Nanobody substitutions against an Acinetobacter bleomycin resistance protein

The target was a bleomycin resistance protein from Acinetobacter, and the sequence used may cover only one domain of it. The binding site took in one face of a helix, neighbouring strands and the loops adjoining them. All structures and binding outcomes here were computed predictions, and none was measured in an assay.

Target sequence: MLINLIVLKVENIERSKNFYRQFGLEFQTEQHGNGPQHYSCMMNGLVFEIYPAATDLNNLTQNIRLGFHVENLVELLKNMIDIEKIILQPQLTSFGFRAVIMNHDRHIIELTERSK

Starting nanobody sequence: DVQLVESGGGLVQAGGSLRVSCAASGRTSSILIMGWFRQAPGKEREFVAAIILGYDYTYYADSVKGRFTISRDSAKNTVYLQMNSLKPEDTAVYYCAALVKINDLLFTDEDAYDYWGQGTQVTVSS

The predicted pose of the binder on its target:
Amino acid sequence: MLINLIVLKVENIERSKNFYRQFGLEFQTEQHGNGPQHYSCMMNGLVFEIYPAATDLNNLTQNIRLGFHVENLVELLKNMIDIEKIILQPQLTSFGFRAVIMNHDRHIIELTERSK
Amino acid sequence: DVQLVESGGGLVQAGGSLRVSCAASGRTSSILIMGWFRQAPGKEREFVAAIILGYDYTYYADSVKGRFTISRDSAKNTVYLQMNSLKPEDTAVYYCAALVKINDLLFTDEDAYDYWGQGTQVTVSS
């Protein structure tokens, strides 16, 4: 069993797309029928999408934690925008070299550096 | 509150070694990261090294990597910066800093740190 779709509903799709692009994700603009314009990214069979919550803030994706494997974690964080907090500064843990941040959407993002 | 006191600065010839220390007192259990920064005359203060407490992960600026070693003595609440193969461009006031409060800044940014020592002068003669 594999996860094949994640949808994040956000207040500003441009800002959130640009946040996730910092990890190397490439998005395409999509619109299905009469639905809203959104962004979609394919990652190894997983569709990762960013949708507008429109005017209903109850539709915002909250209390989510997403993990990504990245290269050069410290350099990535030096240049990263839209960090609201660095909850765990980059350090070696039992799960590898990783950091935990909160972004402008209040999404919790775990960034783990790939083994060399 | 946390108080930091640096010591061990001095004059040393190029190629020599020096160890500076930072003793922490006060609410030391709240410290998340101990860092070393330096400021040469006429220059901005720059990151040198940090130790993230817990697993004691160490990180170094590229300009000092391989020459400097940060370590700590948890029993004494003291961190050390061992500086080897010193160069004249290492001449600066060396500052110890403690990061206590979670914020939005990486530990290499001086503005991430809440408490600072008064500094200790290191002078490397050619």
């Amino acid at each position: 069993m594999l996860i094949n779709l994640i949808v994040l509903k956000v207040e500003n799709i441009e800002r959130s797309k640009n946040f996730y692009r910092q990890f190397g994700l490439e998005f395409q603009t999509e619109q299905h029928g009469n639905g809203p314009q959104h962004y979609s990214c394919m990652m190894n069979g997983l569709v990762f999408e960013i949708y507008p919550a429109a005017t209903d803030l109850n539709n915002l994706t909250q209390n989510i934690r997403l993990g990504f494997h990245v290269e050069n974690l410290v350099e990535l964080l030096k240049n990263m925008i839209d960090i609201e907090k660095i909850i765990l500064q980059p350090q070696l843990t039992s799960f590898g070299f990783r950091a935990v941040i909160m972004n402008h959407d209040r999404h919790i993002i775990e960034l783990t550096e790939r083994s060399k | 509150d946390v108080q930091l006191v640096e010591s061990g600065g001095g004059l040393v010839q190029a190629g020599g070694s020096l160890r500076v220390s930072c003793a922490a007192s006060g609410r030391t259990s709240s410290i998340l990261i101990m860092g070393w920064f330096r400021q040469a005359p006429g220059k901005e203060r720059e990151f040198v090294a940090a130790i993230i407490l817990g697993y004691d992960y160490t990180y170094y600026a590229d300009s000092v990597k391989g020459r400097f070693t940060i370590s700590r003595d948890s029993a004494k609440n003291t961190v050390y910066l061992q500086m080897n193969s010193l160069k004249p461009e290492d001449t600066a006031v060396y500052y110890c800093a403690a990061l206590v409060k979670i914020n939005d800044l990486l530990f290499t940014d001086e503005d991430a740190y809440d408490y600072w020592g008064q500094g200790t002068q290191v002078t490397v003669s050619s």

Residues were numbered sequentially along each chain, not by an antibody scheme. In the starting model, the binder's CDR3 lay against the target's helix and the stretch from Ile86 to Pro90, with CDR1 and CDR2 making contacts alongside. Each mutant was built from and compared with the baseline, meaning the best design up to that point.

Once binder Tyr59 to Ile was introduced, the predicted interaction weakened sharply. This CDR2 tyrosine had rested against Val74 in the target's helix, and the mutant could not be placed reliably on the target. Isoleucine is hydrophobic too, but it probably lacked the reach or flat shape of the ring. Tyr59 was kept.

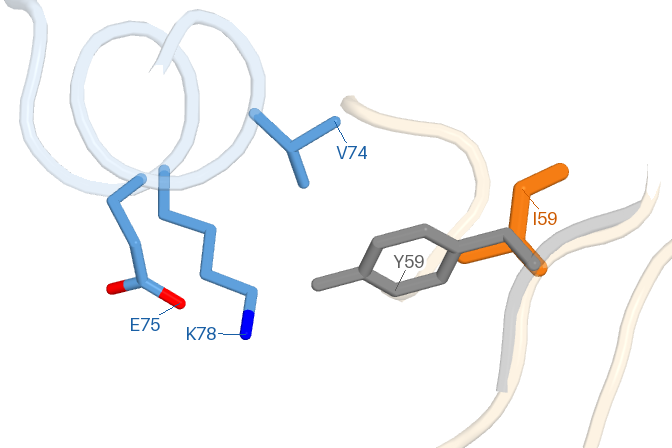
Binder Tyr59 to Ile, overlaid on the baseline pose, with the old side chain in gray, the new one in orange and target Val74, Glu75 and Lys78 in blue. Dashes in these pictures mark polar contacts in a single prediction; the text goes by what most predictions agree on, which may be fewer bonds.

The takeaway for binder Leu53 to Ile was that predicted binding held roughly steady. Neither side chain made a lasting contact with the target from this CDR2 position, which may be why exchanging one isomer for the other mattered little. Elsewhere, binder Thr108 lost its contact with target Lys78 at no evident cost. The substitution was not carried forward.

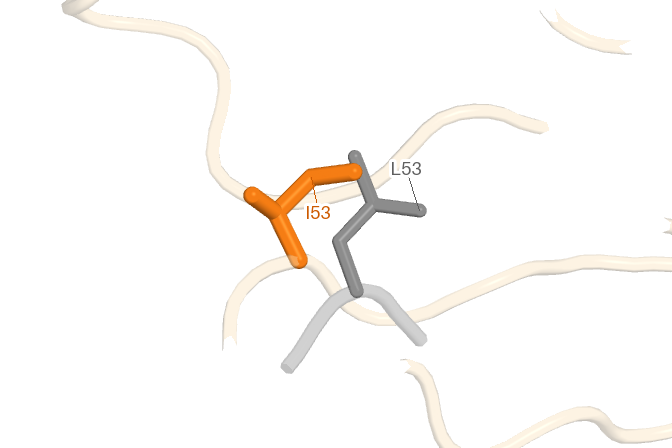
Binder Leu53 to Ile, with no target residue near enough to be drawn.

Binder Asp104 to Trp came out far behind the baseline in the prediction. The aspartate, in CDR3, had only grazed target Ile83, Glu84, Lys85 and Ile86, and with tryptophan no dependable binding mode emerged. Light contact did not necessarily mean spare room, and the bulky indole may have crowded the loop where it met the target's strand.

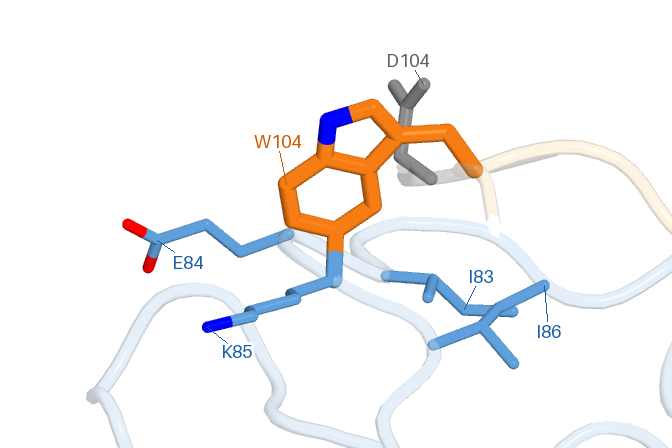
Binder Asp104 to Trp beside target Ile83, Glu84, Lys85 and Ile86.

The binder Leu106 to Thr mutant looked like a large step backward in modelled binding. This CDR3 leucine had nestled between helix and strand, against target Leu77, Lys78, Ile86 and Pro90. The mutant's position on the target was uncertain. Threonine, being shorter and partly polar, probably left that largely hydrophobic patch poorly covered.

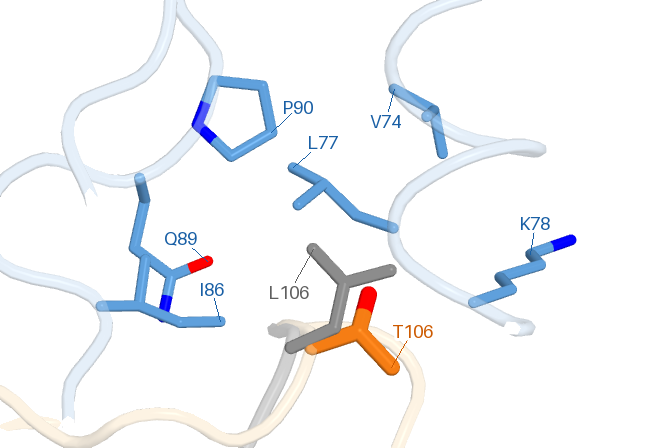
Binder Leu106 to Thr, overlaid on the baseline pose, among target Leu77, Lys78, Ile86 and Pro90.

As for binder Ile52 to Gln, predicted binding suffered badly. The CDR2 isoleucine had leaned on target Gln91, and the mutant gave no trustworthy complex. Even a polar residue such as Gln91 offers methylene groups to pack against, and a compact hydrophobic side chain may have suited them better than a flexible amide.

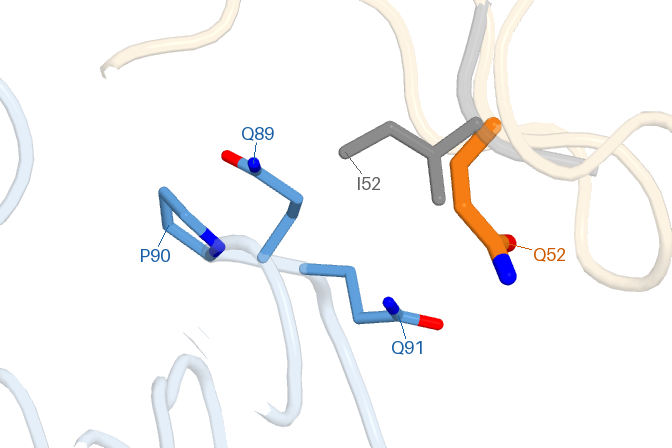
Binder Ile52 to Gln, overlaid on the baseline pose, near target Gln89, Pro90 and Gln91.

All told, the binder Leu106 to Val mutant was predicted to bind much more weakly. The leucine's fit against target Leu77, Lys78, Ile86 and Pro90 gave way to an unresolved interface. Hydrophobicity alone therefore seemed insufficient: valine is a carbon shorter and branches next to the backbone, so it may not have reached into the patch.

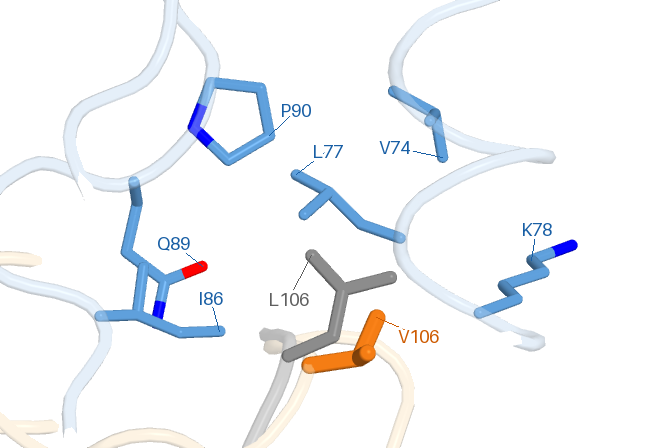
Binder Leu106 to Val, overlaid on the baseline pose, among target Leu77, Lys78, Ile86 and Pro90.

Once binder Phe107 to Leu was introduced, the modelled interaction weakened greatly. This CDR3 phenylalanine had lain against target Gln89 and Pro90 while its backbone hydrogen-bonded to Gln89. The mutant found no convincing placement. Since leucine offers the same backbone groups, the loss pointed to the ring, and aromatic faces commonly pack well against proline.

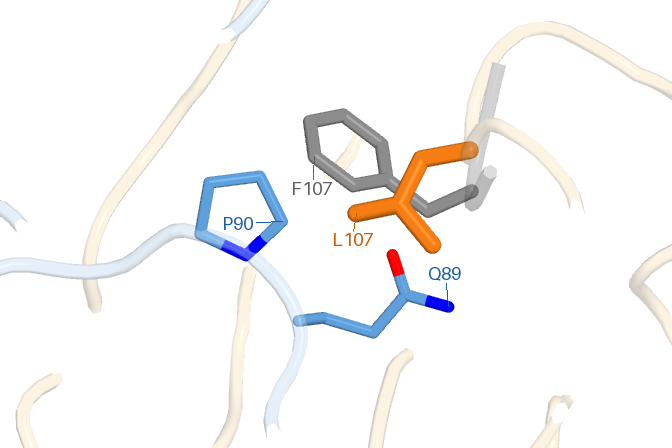
Binder Phe107 to Leu, overlaid on the baseline pose, next to target Gln89 and Pro90.

Binder Leu106 to Trp was computed to fall far behind the baseline. No reliable arrangement replaced the leucine's contacts with the target's helix and strand. Tryptophan supplied ample hydrophobic surface but was probably too large for the space, suggesting that the position had an upper size limit as well as a lower one.

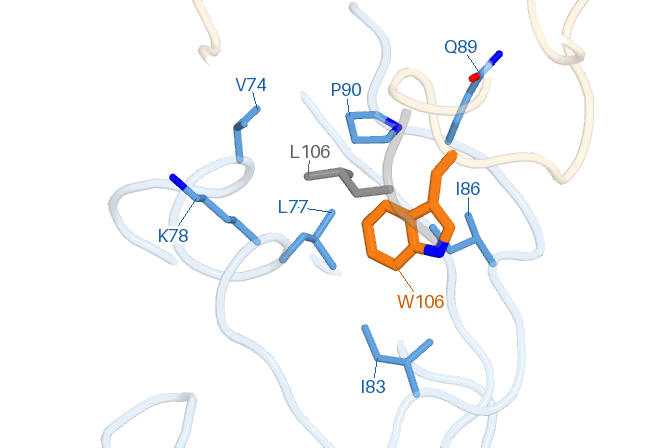
Binder Leu106 to Trp among target Leu77, Lys78, Ile83, Ile86 and Pro90.

The binder Ile102 to Pro mutant looked like a step backward in predicted binding. The CDR3 isoleucine had merely brushed target Lys85, Ile86 and Ile87, so its contacts did little to explain why the mutant's placement became doubtful. Proline restricts the backbone and may have disturbed neighbouring binder Asn103, which shared a main-chain hydrogen bond with target Ile86.

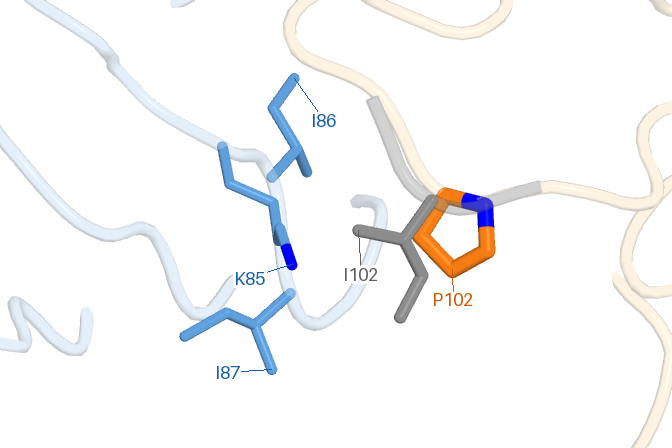
Binder Ile102 to Pro beside target Lys85, Ile86 and Ile87.

In the case of binder Phe107 to Val, computed binding suffered heavily. With the ring gone from target Gln89 and Pro90, the model settled on no clear complex. Valine, like leucine before it, apparently could not stand in for a broad aromatic face. The starting design remained the baseline.

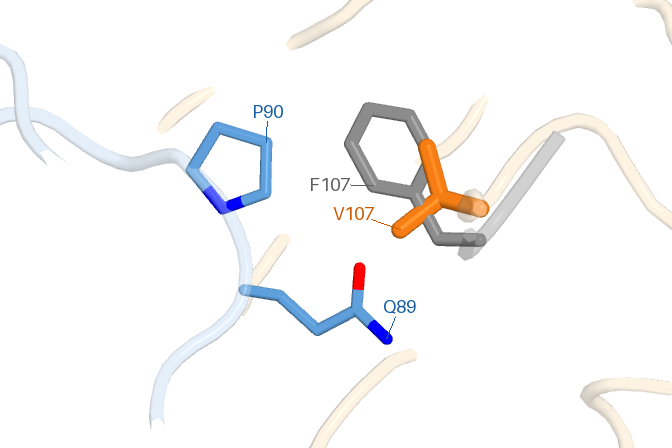
Binder Phe107 to Val, overlaid on the baseline pose, next to target Gln89 and Pro90.

Overall, the binder Asp104 to Asn mutant was predicted to bind more strongly. Where aspartate had only skimmed the surface, asparagine sat against target Ile83 and Glu84. Removing a negative charge beside the acidic Glu84 plausibly allowed a closer approach. Tryptophan had also removed that charge, but asparagine did so with almost no change in size. This mutant became the baseline.

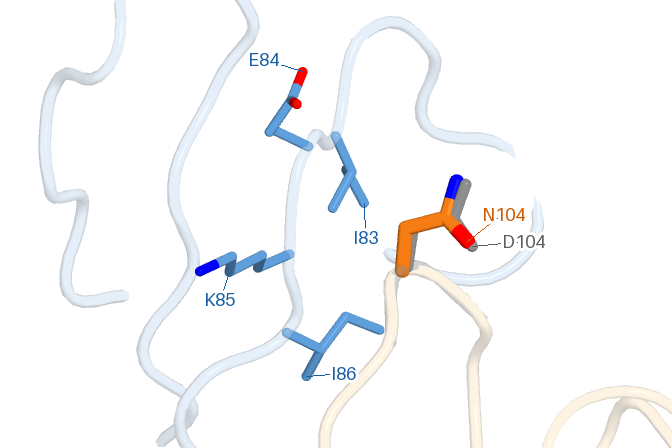
Binder Asp104 to Asn beside target Ile83, Glu84, Lys85 and Ile86.

Once binder Leu106 to Pro was introduced into the new baseline, the predicted interaction weakened severely. The leucine's packing against target Leu77, Lys78, Ile86 and Pro90 had no dependable counterpart in the mutant. Besides lacking reach, proline may have distorted the loop between binder Leu105 and Phe107, whose backbones hydrogen-bonded to target Gln89.

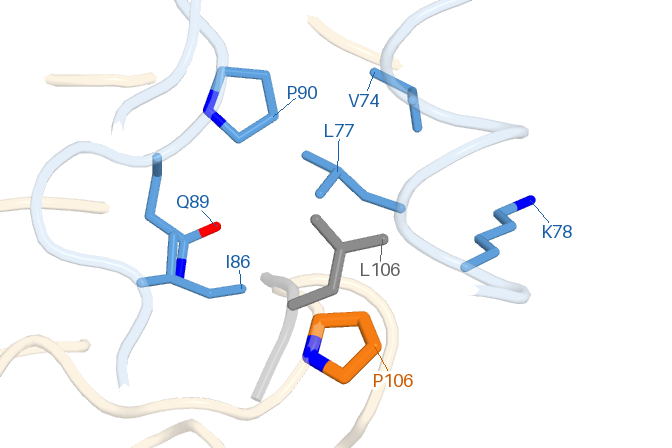
Binder Leu106 to Pro, overlaid on the baseline pose, among target Leu77, Lys78, Ile86, Gln89 and Pro90.

The takeaway for binder Leu106 to Tyr was that modelled binding deteriorated steeply. The mutant could not be positioned with any certainty. As with tryptophan, a rigid ring probably fitted poorly where leucine had tucked between target Leu77 and Pro90, and the hydroxyl would have needed a polar partner.

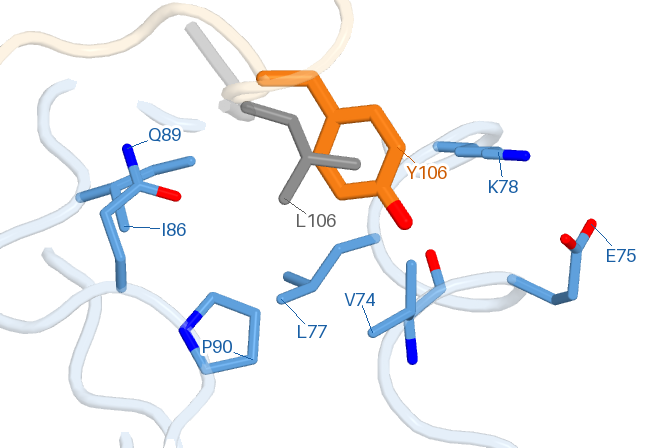
Binder Leu106 to Tyr, overlaid on the baseline pose, among target Val74, Glu75, Leu77, Lys78 and Pro90.

Binder Leu106 to Thr, now combined with Asn104, came out far behind the baseline in the prediction. The leucine's contacts were again replaced by an ill-defined interface. The gain at binder position 104 evidently could not make up for a short, polar side chain at the hydrophobic patch.

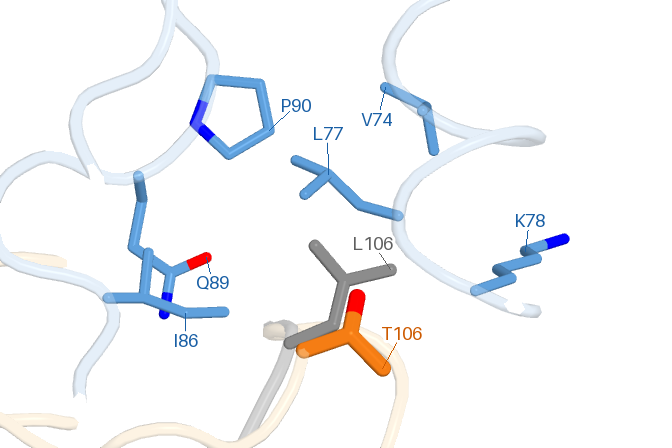
Binder Leu106 to Thr, overlaid on the baseline pose, near target Val74, Leu77, Lys78, Ile86 and Pro90.

The binder Leu99 to Gln mutant looked like an improvement in predicted binding. This CDR3 leucine had made only glancing contact with target Gln89, and the glutamine made no persistent target contact. The gains appeared at binder Tyr59, which left target Val74, settled against Pro90 and hydrogen-bonded to the backbones of Pro90 and Gln91. The benefit thus seemed indirect, perhaps through a shift in how the loops sat, though the contacts did not reveal its cause. Gln99 joined Asn104 in the baseline.

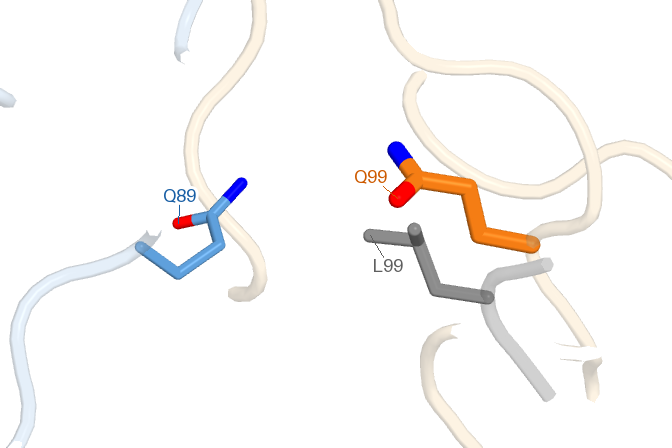
Binder Leu99 to Gln near target Gln89.

As for binder Ile33 to Met, computed binding improved. Both side chains rested on target Gln89 from CDR1, and the differences lay nearby. Binder Tyr55 gained contact with target Thr93, and binder Ile102 with target Ile87. Binder Tyr59 regained target Val74 while giving up its hydrogen bond to the Gln91 backbone. The flexible, unbranched methionine may have let the surrounding loops sit closer. Met33 was carried forward.

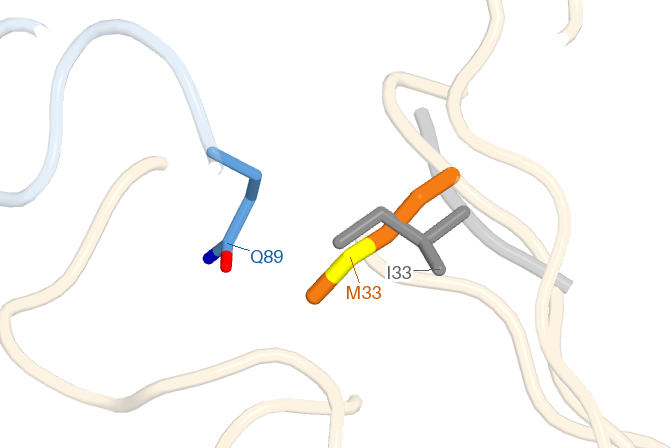
Binder Ile33 to Met near target Gln89.

All told, the binder Phe107 to Met mutant was expected to bind far more weakly. In this baseline the phenylalanine touched target Val74 as well as Gln89 and Pro90, and it kept its backbone hydrogen bond to Gln89. Methionine yielded no credible binding mode, suggesting that length and flexibility could not replace the flat ring. Phe107 was retained.

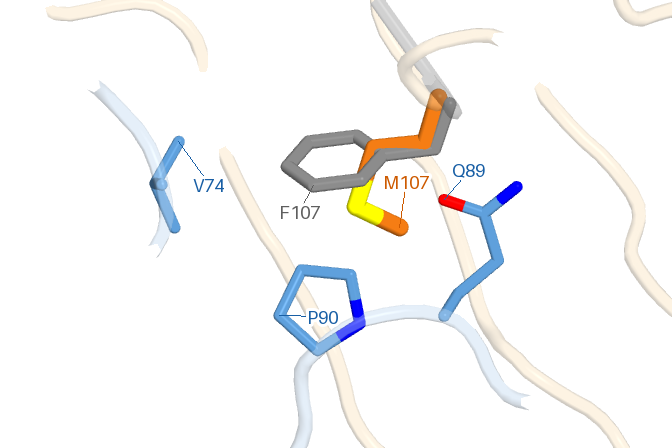
Binder Phe107 to Met, overlaid on the baseline pose, next to target Val74, Gln89 and Pro90.

The best design combined Ile33 to Met, Leu99 to Gln and Asp104 to Asn. It was predicted to bind far better than the starting nanobody, and its interface was modelled with confidence.

Final nanobody sequence: DVQLVESGGGLVQAGGSLRVSCAASGRTSSILMMGWFRQAPGKEREFVAAIILGYDYTYYADSVKGRFTISRDSAKNTVYLQMNSLKPEDTAVYYCAAQVKINNLLFTDEDAYDYWGQGTQVTVSS

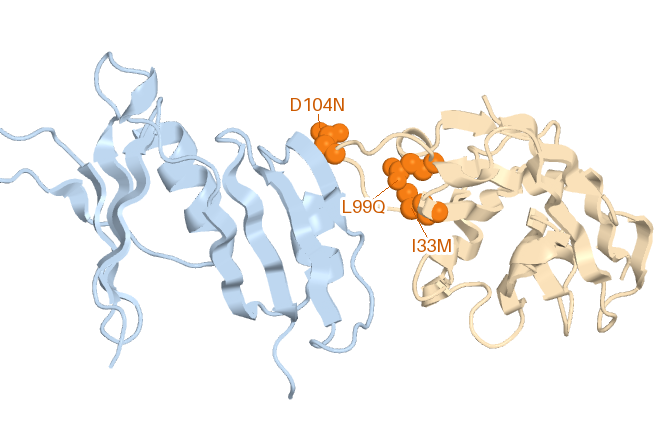
The whole final complex, with the target in pale blue, the binder in pale orange and the side chains that differ from the start as orange spheres.

The predictions favored a binder anchored by closely fitting CDR3 side chains. Position 106 called for leucine against target Leu77, Lys78 and Pro90, with threonine, valine, proline, tyrosine and tryptophan all faring much worse. Position 107 called for phenylalanine's ring against target Val74, Gln89 and Pro90, where leucine, valine and methionine fell well short. The loop was also held by backbone hydrogen bonds from binder Asn103 to target Ile86 and from binder Leu105 and Phe107 to target Gln89. At binder position 104, a small neutral amide was preferred beside target Glu84, and in the final model it hydrogen-bonded to the backbone of target Ile83.

Around that core, the models favored hydrophobic Ile52 against target Gln89 and Gln91, Tyr59 for both packing and hydrogen bonding at target Pro90, flexible Met33 against target Gln89, and polar Gln99 just off the interface. Binder Tyr55 and Tyr57 also touched the target but were never varied. The changes to avoid, on these predictions, were resizing Leu106, removing the ring at 59 or 107, putting a polar side chain at 52, placing negative charge or great bulk at 104, and introducing proline at 102 or 106.